A glycine sits in the middle of a helix on the target, a RidA family protein from Pseudomonadota. With no side chain, it leaves room for a binder to come close to the helix backbone. The binder here is a nanobody (VHH) that covers this helix and the loops beside it. Every structure and every judgment of binding below is computed, and none is measured.

Target sequence: MATITRLRKSRRMSQIVRHGSTIHLAGQIADDCSQAIEGQSQEVFGNIDALLAEIGLTKSSIVFAQMWLSDLADFAGMNSAWEAWVDPEDPPGRATCQVGLARAGARIEILITAAAEG

Starting nanobody: DVQLVESGGGLVQAGGSLRLSCAASGFTFGTLYSFWGRQAPGKGREWVSGIFVADGTTAYASSVKGRFTISRDNAKNTLYLQMNNLKPEDTALYYCAKIAFAGGGVRAYWGQGTQVTVSS

Predicted complex (target, then binder):
Amino acid sequence: MATITRLRKSRRMSQIVRHGSTIHLAGQIADDCSQAIEGQSQEVFGNIDALLAEIGLTKSSIVFAQMWLSDLADFAGMNSAWEAWVDPEDPPGRATCQVGLARAGARIEILITAAAEG
Amino acid sequence: DVQLVESGGGLVQAGGSLRLSCAASGFTFGTLYSFWGRQAPGKGREWVSGIFVADGTTAYASSVKGRFTISRDNAKNTLYLQMNNLKPEDTALYYCAKIAFAGGGVRAYWGQGTQVTVSS
């Protein structure tokens, strides 16, 4: 049976869940949601880097990213920020869609699945 | 306690240069994402530049790329923003910020800001 490890737990959720070799991050949003899409995206990327680093991983360990935008008008700005951050040698699978986000002012939320090395 | 203190702002003529500093206490810059933002009067906060810990990658807003350089000195626990060829539209309150763990999650900590005013 695969072991489940949880880190950075709060009352409602864990920020990091490892199930076997698969890593699930809680959905990440910017702390300052008054920013435009570029600034919000950069904060989210910083959050992801921090969570992966806590378990010895990097953005190159990401296998899939779900990009949730509150408005598709932000697609180009999100992509500009993404392309400056992503590992060009090891880009993950990616999907992007428009959704209602649970926090006022949020323009983006990103859900990450990563893989630990065997 | 965690604290970020910006310095190095001031009044400068267009075309001039300034170097902003952000000193951290209660945590270190060298482990997590750090960045500069700015806010002009009557405007929302604008992200300016960030540096990613894992690979040292730097990123810049298009309005400042080629003119501004972000750097850090881990020994002094200080983040810098070198601003060259300043323009009147760069006039703003400049904040430094750092991603850190807090309350079971990840948060951004912001400084109080340092004023930069560029005269024409």

Numbering runs sequentially along each chain, without an antibody scheme. The glycine is target Gly46, and binder Tyr33 and Ile99 rest against it. Further along the helix, binder Phe101 and Val106 cover target Ala50 and Leu51, while binder Arg45 and Asp55 form salt bridges with target Asp32 and Lys59. Each round makes one replacement in the parent sequence, the best nanobody so far.

Round 1 makes Gly104Ala in CDR3, which is predicted to strengthen binding. Glycine only grazes target Arg8, Lys9 and Gln15, whereas alanine settles against the loop of Arg8, Lys9 and Ser10. Binder Phe101 loses contact with target Glu54. The methyl group probably helps by adding contact surface, and may also stiffen CDR3. Ala104 joins the parent sequence.

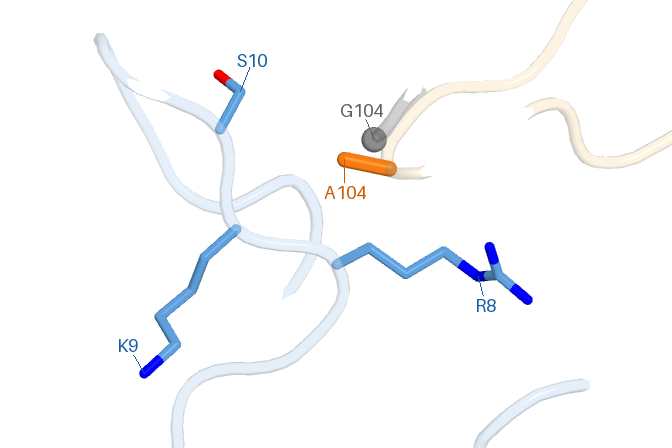
Gly104Ala, with the old residue in gray, the new one in orange, and target Arg8, Lys9 and Ser10 in blue. Each close-up shows one of several predicted models, with close polar atoms joined by dashes; only those that persist from model to model count as bonds in the text.

In round 2, Phe101Ile in CDR3 leaves predicted binding about the same. Isoleucine keeps the ring's contacts with target Arg8 and Ala50 and adds Leu51 and Glu54, though binder Ala104 loses Arg8. A branched hydrocarbon apparently serves as well as an aromatic ring here. The parent sequence keeps Phe101.

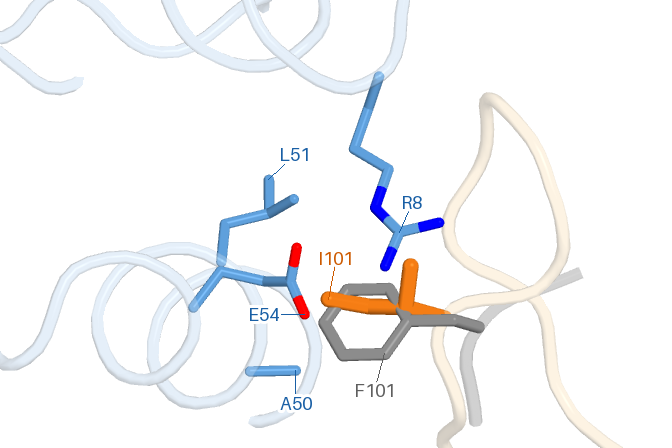
Phe101Ile beside target Arg8, Ala50, Leu51 and Glu54.

Round 3 tries Ile99Thr in CDR3, and the variant is expected to be a weaker binder. Isoleucine lies on target Gly46, but the smaller, more polar threonine finds no lasting partner. Binder Val106 also loses target Leu51, and new contacts from CDR1 and CDR2 do not make up the difference. Reaching the glycine seems to take nonpolar bulk, and Ile99 stays.

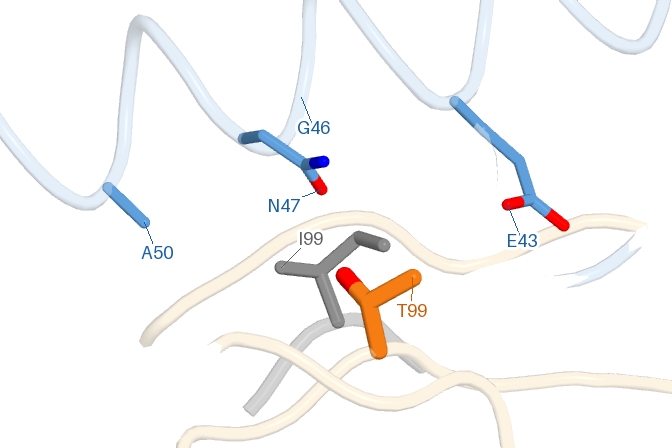
Ile99Thr facing target Glu43, Gly46, Asn47 and Ala50.

Leu32Gly in CDR1, the replacement in round 4, is predicted to boost binding. Leucine touches target Ala50, and glycine gives that up. Elsewhere, however, binder Phe52 gains target Asp49, and binder Phe101 gains target Leu51 and Glu54. Removing the leucine may let these rings settle onto the helix, so a side chain can touch the target and still be a hindrance. Gly32 is carried forward.

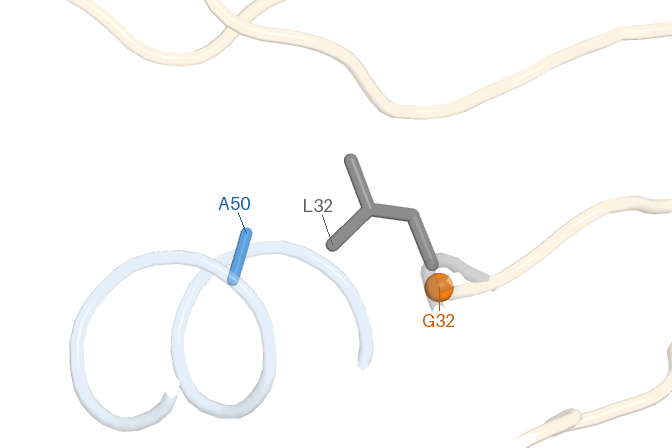
Leu32Gly near target Ala50.

Round 5 introduces Asp55Gln in CDR2, which is predicted to weaken binding. Glutamine still touches target Lys59, but a neutral amide cannot reproduce the aspartate's salt bridge. The charge is probably what counts, and Asp55 is retained.

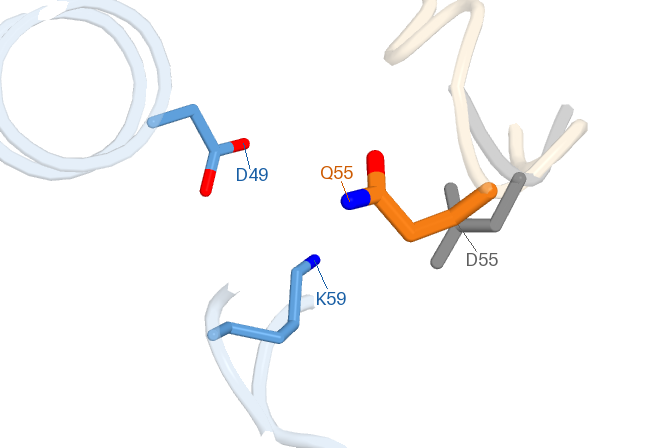
Asp55Gln with target Asp49 and Lys59.

In round 6, Ala108Val in CDR3 is predicted to diminish binding sharply. The backbone hydrogen bond to target Asp31 survives, and valine adds contact with Asp31 and Glu43. Both are carboxylates, so one plausible cost is that its methyl groups screen them from water without offering a hydrogen bond in return. Valine is dropped.

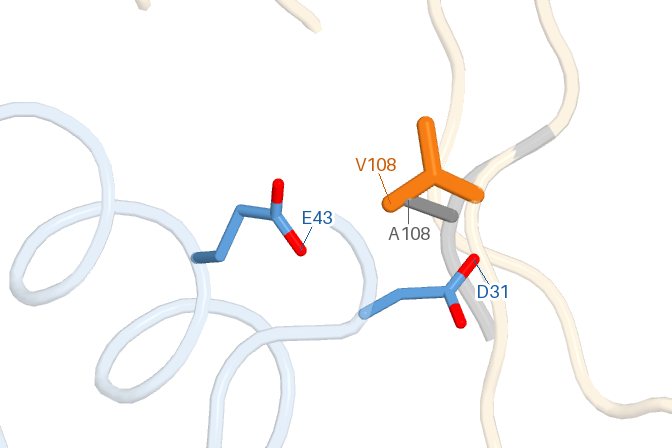
Ala108Val beside target Asp31 and Glu43.

Round 7 makes Arg107Lys in CDR3, with little change in predicted binding. Arginine lies against target Asp31 and forms a salt bridge, while lysine hardly reaches it. Binder Trp110 picks up target Gln35. Either that contact compensates or the bridge contributes little, and the parent sequence keeps Arg107.

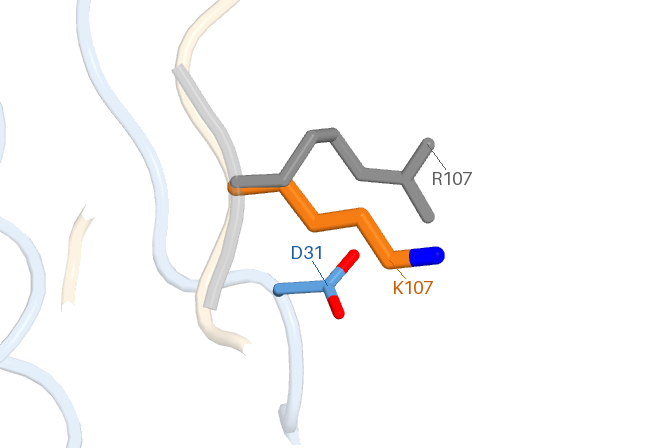
Arg107Lys next to target Asp31.

With Ala104Gln in round 8, the nanobody is expected to bind about as well as before. Glutamine keeps target Arg8 and Lys9, lets go of Ser10 and hydrogen bonds to the Lys9 backbone. Binder Trp110 again reaches target Gln35. There seems to be room for a longer side chain but no net reward, so alanine remains.

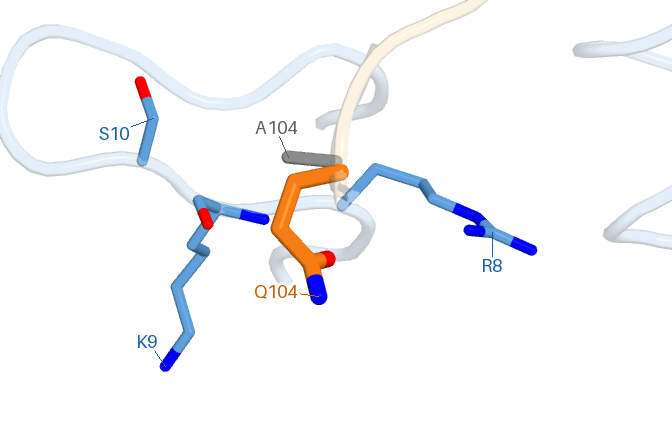
Ala104Gln along target Arg8, Lys9 and Ser10.

Round 9 tests Val106Glu in CDR3, which is predicted to weaken binding greatly. Valine sits on target Asn47 and Leu51. With glutamate, the nanobody cannot be placed reliably on the target, so no new contacts can be described. Burying a charge against leucine, with acidic target residues nearby, is a likely cause. Val106 stays.

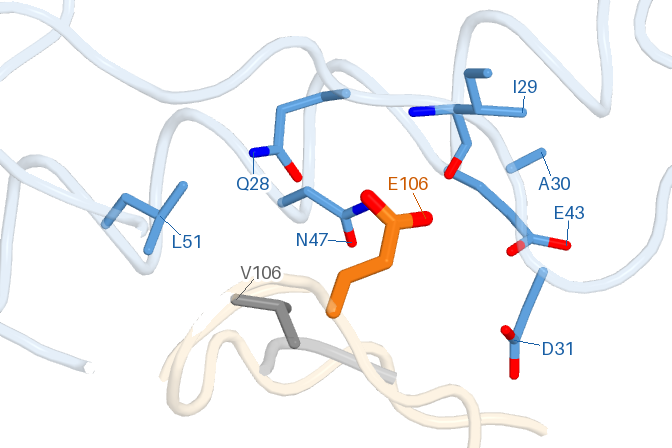
Val106Glu laid onto the parent's pose, among target residues including Asp31, Glu43, Asn47 and Leu51.

Phe101Gln, in round 10, is expected to give a much weaker binder. In the current parent sequence the ring spans target Arg8, Ala50, Leu51 and Glu54, and glutamine retains only Arg8. The nanobody shifts, and binder Gly103 loses its backbone hydrogen bond to Arg8. Since isoleucine is tolerated, the missing property is probably hydrophobicity. The replacement is set aside.

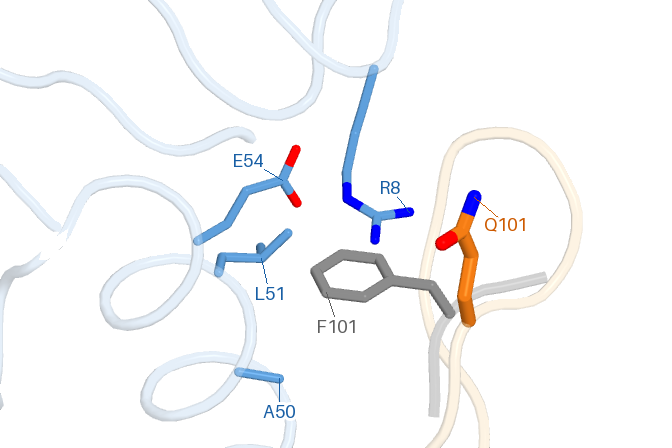
Phe101Gln with target Arg8, Ala50, Leu51 and Glu54.

Round 11 makes Tyr33Arg in CDR1, and predicted binding falls steeply. Like tyrosine, arginine hydrogen bonds to target Gln42 and touches Gly46, but it no longer lies snugly against Gln42. Binder Phe52 loses target Phe45, although binder Ala108 gains target Glu43. A flat ring likely fits this surface better than a flexible, charged chain, and Tyr33 is kept.

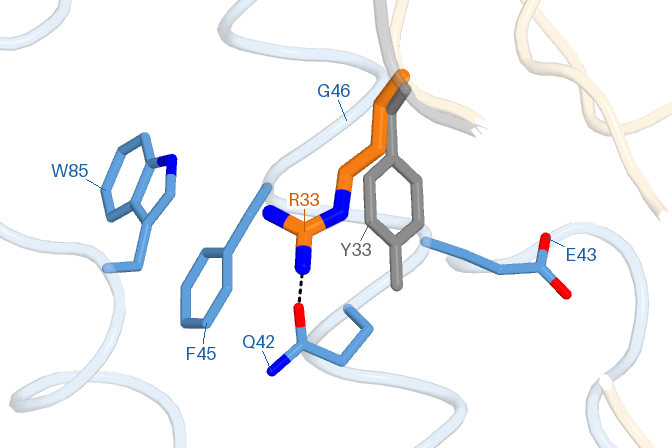
Tyr33Arg facing target Gln42, Glu43, Phe45, Gly46 and Trp85.

In round 12, Ala108Thr is predicted to strengthen binding. Threonine preserves the backbone hydrogen bond to target Asp31 and, as valine does, adds contact with Asp31 and Glu43. It also hydrogen bonds to Glu43. Threonine and valine have nearly the same shape and are tested in the same parent, so their opposite outcomes point to the hydroxyl, which gives the carboxylate a partner. Thr108 enters the parent sequence.

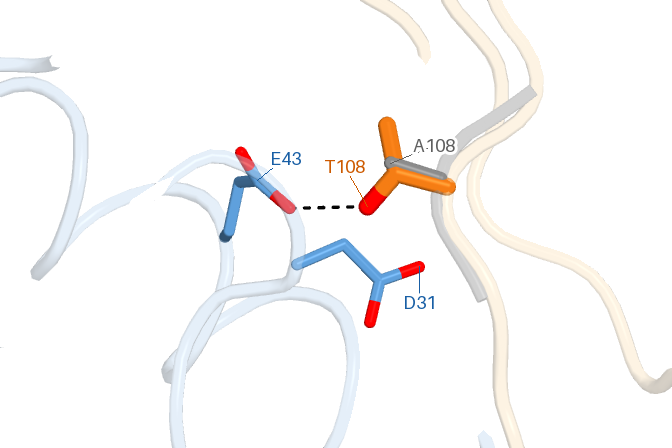
Ala108Thr beside target Asp31 and Glu43.

Round 13 brings Thr57Gly in CDR2, which is predicted to diminish binding. Threonine merely brushes target Lys59 and Ala84, and glycine makes no consistent contact. So small a difference does not explain the result, though glycine may loosen the local backbone. Thr57 remains.

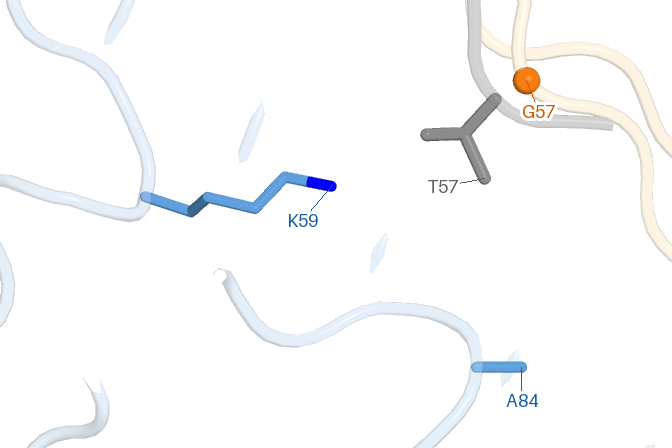
Thr57Gly near target Lys59 and Ala84.

Round 14 repeats Phe101Gln, now alongside Thr108, and again it is predicted to weaken binding severely. This time glutamine touches target Arg8 and hydrogen bonds to Glu54 and the Ala50 backbone. The ring's cover over Ala50, Leu51 and Glu54 is gone, and binder Ala104 and Thr108 lose their packing against target Arg8 and Glu43, respectively. Hydrogen bonds appear to be a poor exchange for nonpolar contact here, and Phe101 stays.

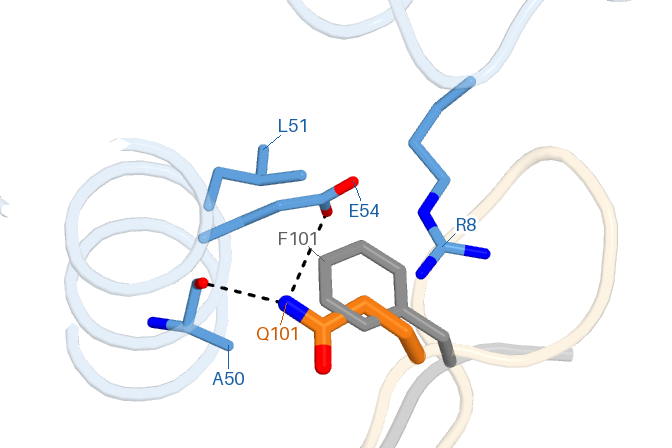
Phe101Gln among target Arg8, Ala50, Leu51 and Glu54.

With Phe52Tyr in CDR2, the round 15 variant is expected to be a far weaker binder. Tyrosine keeps the ring's contacts with target Phe45, Asp49 and Trp85 and adds a hydrogen bond to Gln42, so the contacts do not account for the loss. Perhaps the hydroxyl is crowded, or costs more to remove from water than its bond returns. Tyrosine is not adopted.

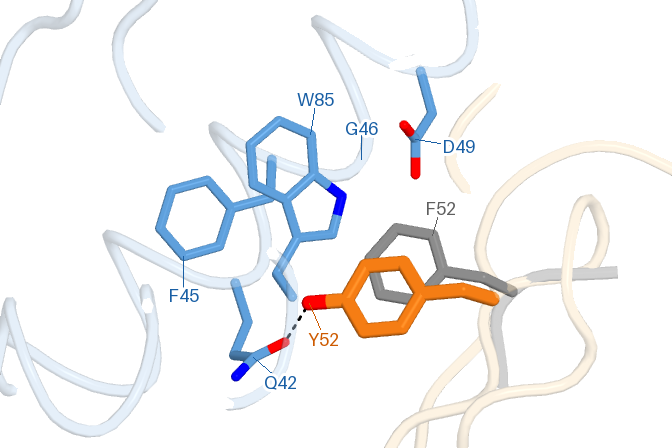
Phe52Tyr with target Gln42, Phe45, Gly46, Asp49 and Trp85.

In round 16, Phe52His is predicted to diminish binding greatly. Histidine still touches target Trp85, but loses Phe45 and trades packing against Asp49 for a hydrogen bond. Together with the tyrosine result, this suggests that the aromatic patch prefers a wholly nonpolar ring. The parent sequence keeps Phe52.

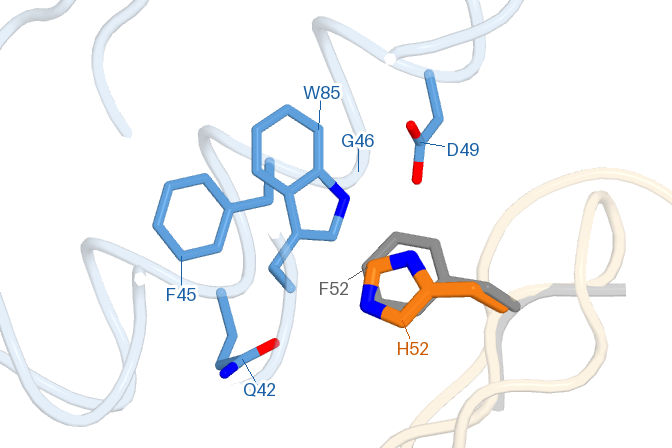
Phe52His with target Gln42, Phe45, Gly46, Asp49 and Trp85.

Round 17 tries Val106Asn, which is expected to make a much weaker binder. Asparagine stays against target Asn47 and hydrogen bonds to its backbone, but abandons Leu51. Binder Arg107 loses its salt bridge to target Asp31, while binder Phe52 gains target Gln42. A neutral amide fares poorly here just as glutamate does, so polarity itself is probably the problem. Valine is retained.

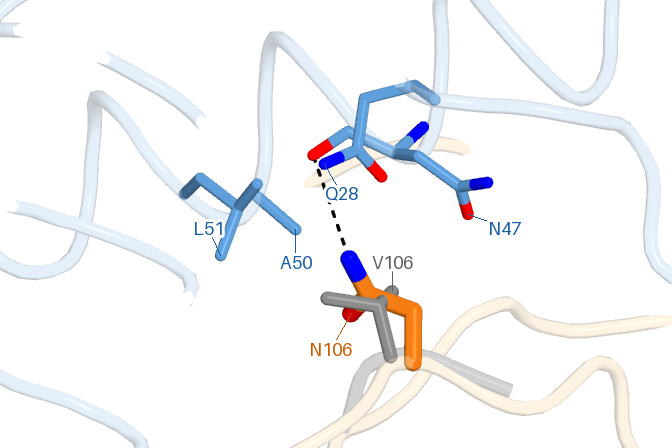
Val106Asn beside target Gln28, Asn47, Ala50 and Leu51.

The best design overall is the one from round 12, combining Leu32Gly, Gly104Ala and Ala108Thr. It is predicted to bind far more strongly than the starting nanobody, and its interface is modelled with confidence.

Final nanobody: DVQLVESGGGLVQAGGSLRLSCAASGFTFGTGYSFWGRQAPGKGREWVSGIFVADGTTAYASSVKGRFTISRDNAKNTLYLQMNNLKPEDTALYYCAKIAFAGAGVRTYWGQGTQVTVSS

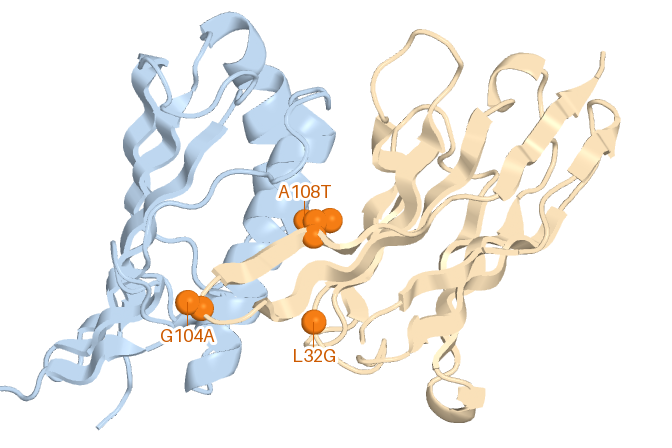
The final complex, with the target in pale blue, the binder in pale orange and the replacements at positions 32, 104 and 108 as orange spheres.

Against this target, the predictions favor a binder that lays largely nonpolar side chains along the helix. Binder Tyr33 and Ile99 cover target Gly46, and binder Phe52 meets target Phe45 and Trp85. Phenylalanine or isoleucine at binder position 101, together with Val106, covers the region of target Ala50 and Leu51.

Around this core, the predictions favor polar groups matched to target charges: binder Asp55 opposite Lys59, and the hydroxyl of binder Thr108 opposite Glu43. In the binder they also prefer glycine to leucine at 32, threonine to glycine at 57, and alanine or glutamine to glycine at 104, while 107 accepts arginine or lysine. The things to avoid are valine at 108, beside the target's carboxylates, and more polar or charged replacements at 33, 52, 99, 101 and 106, even when they make new hydrogen bonds.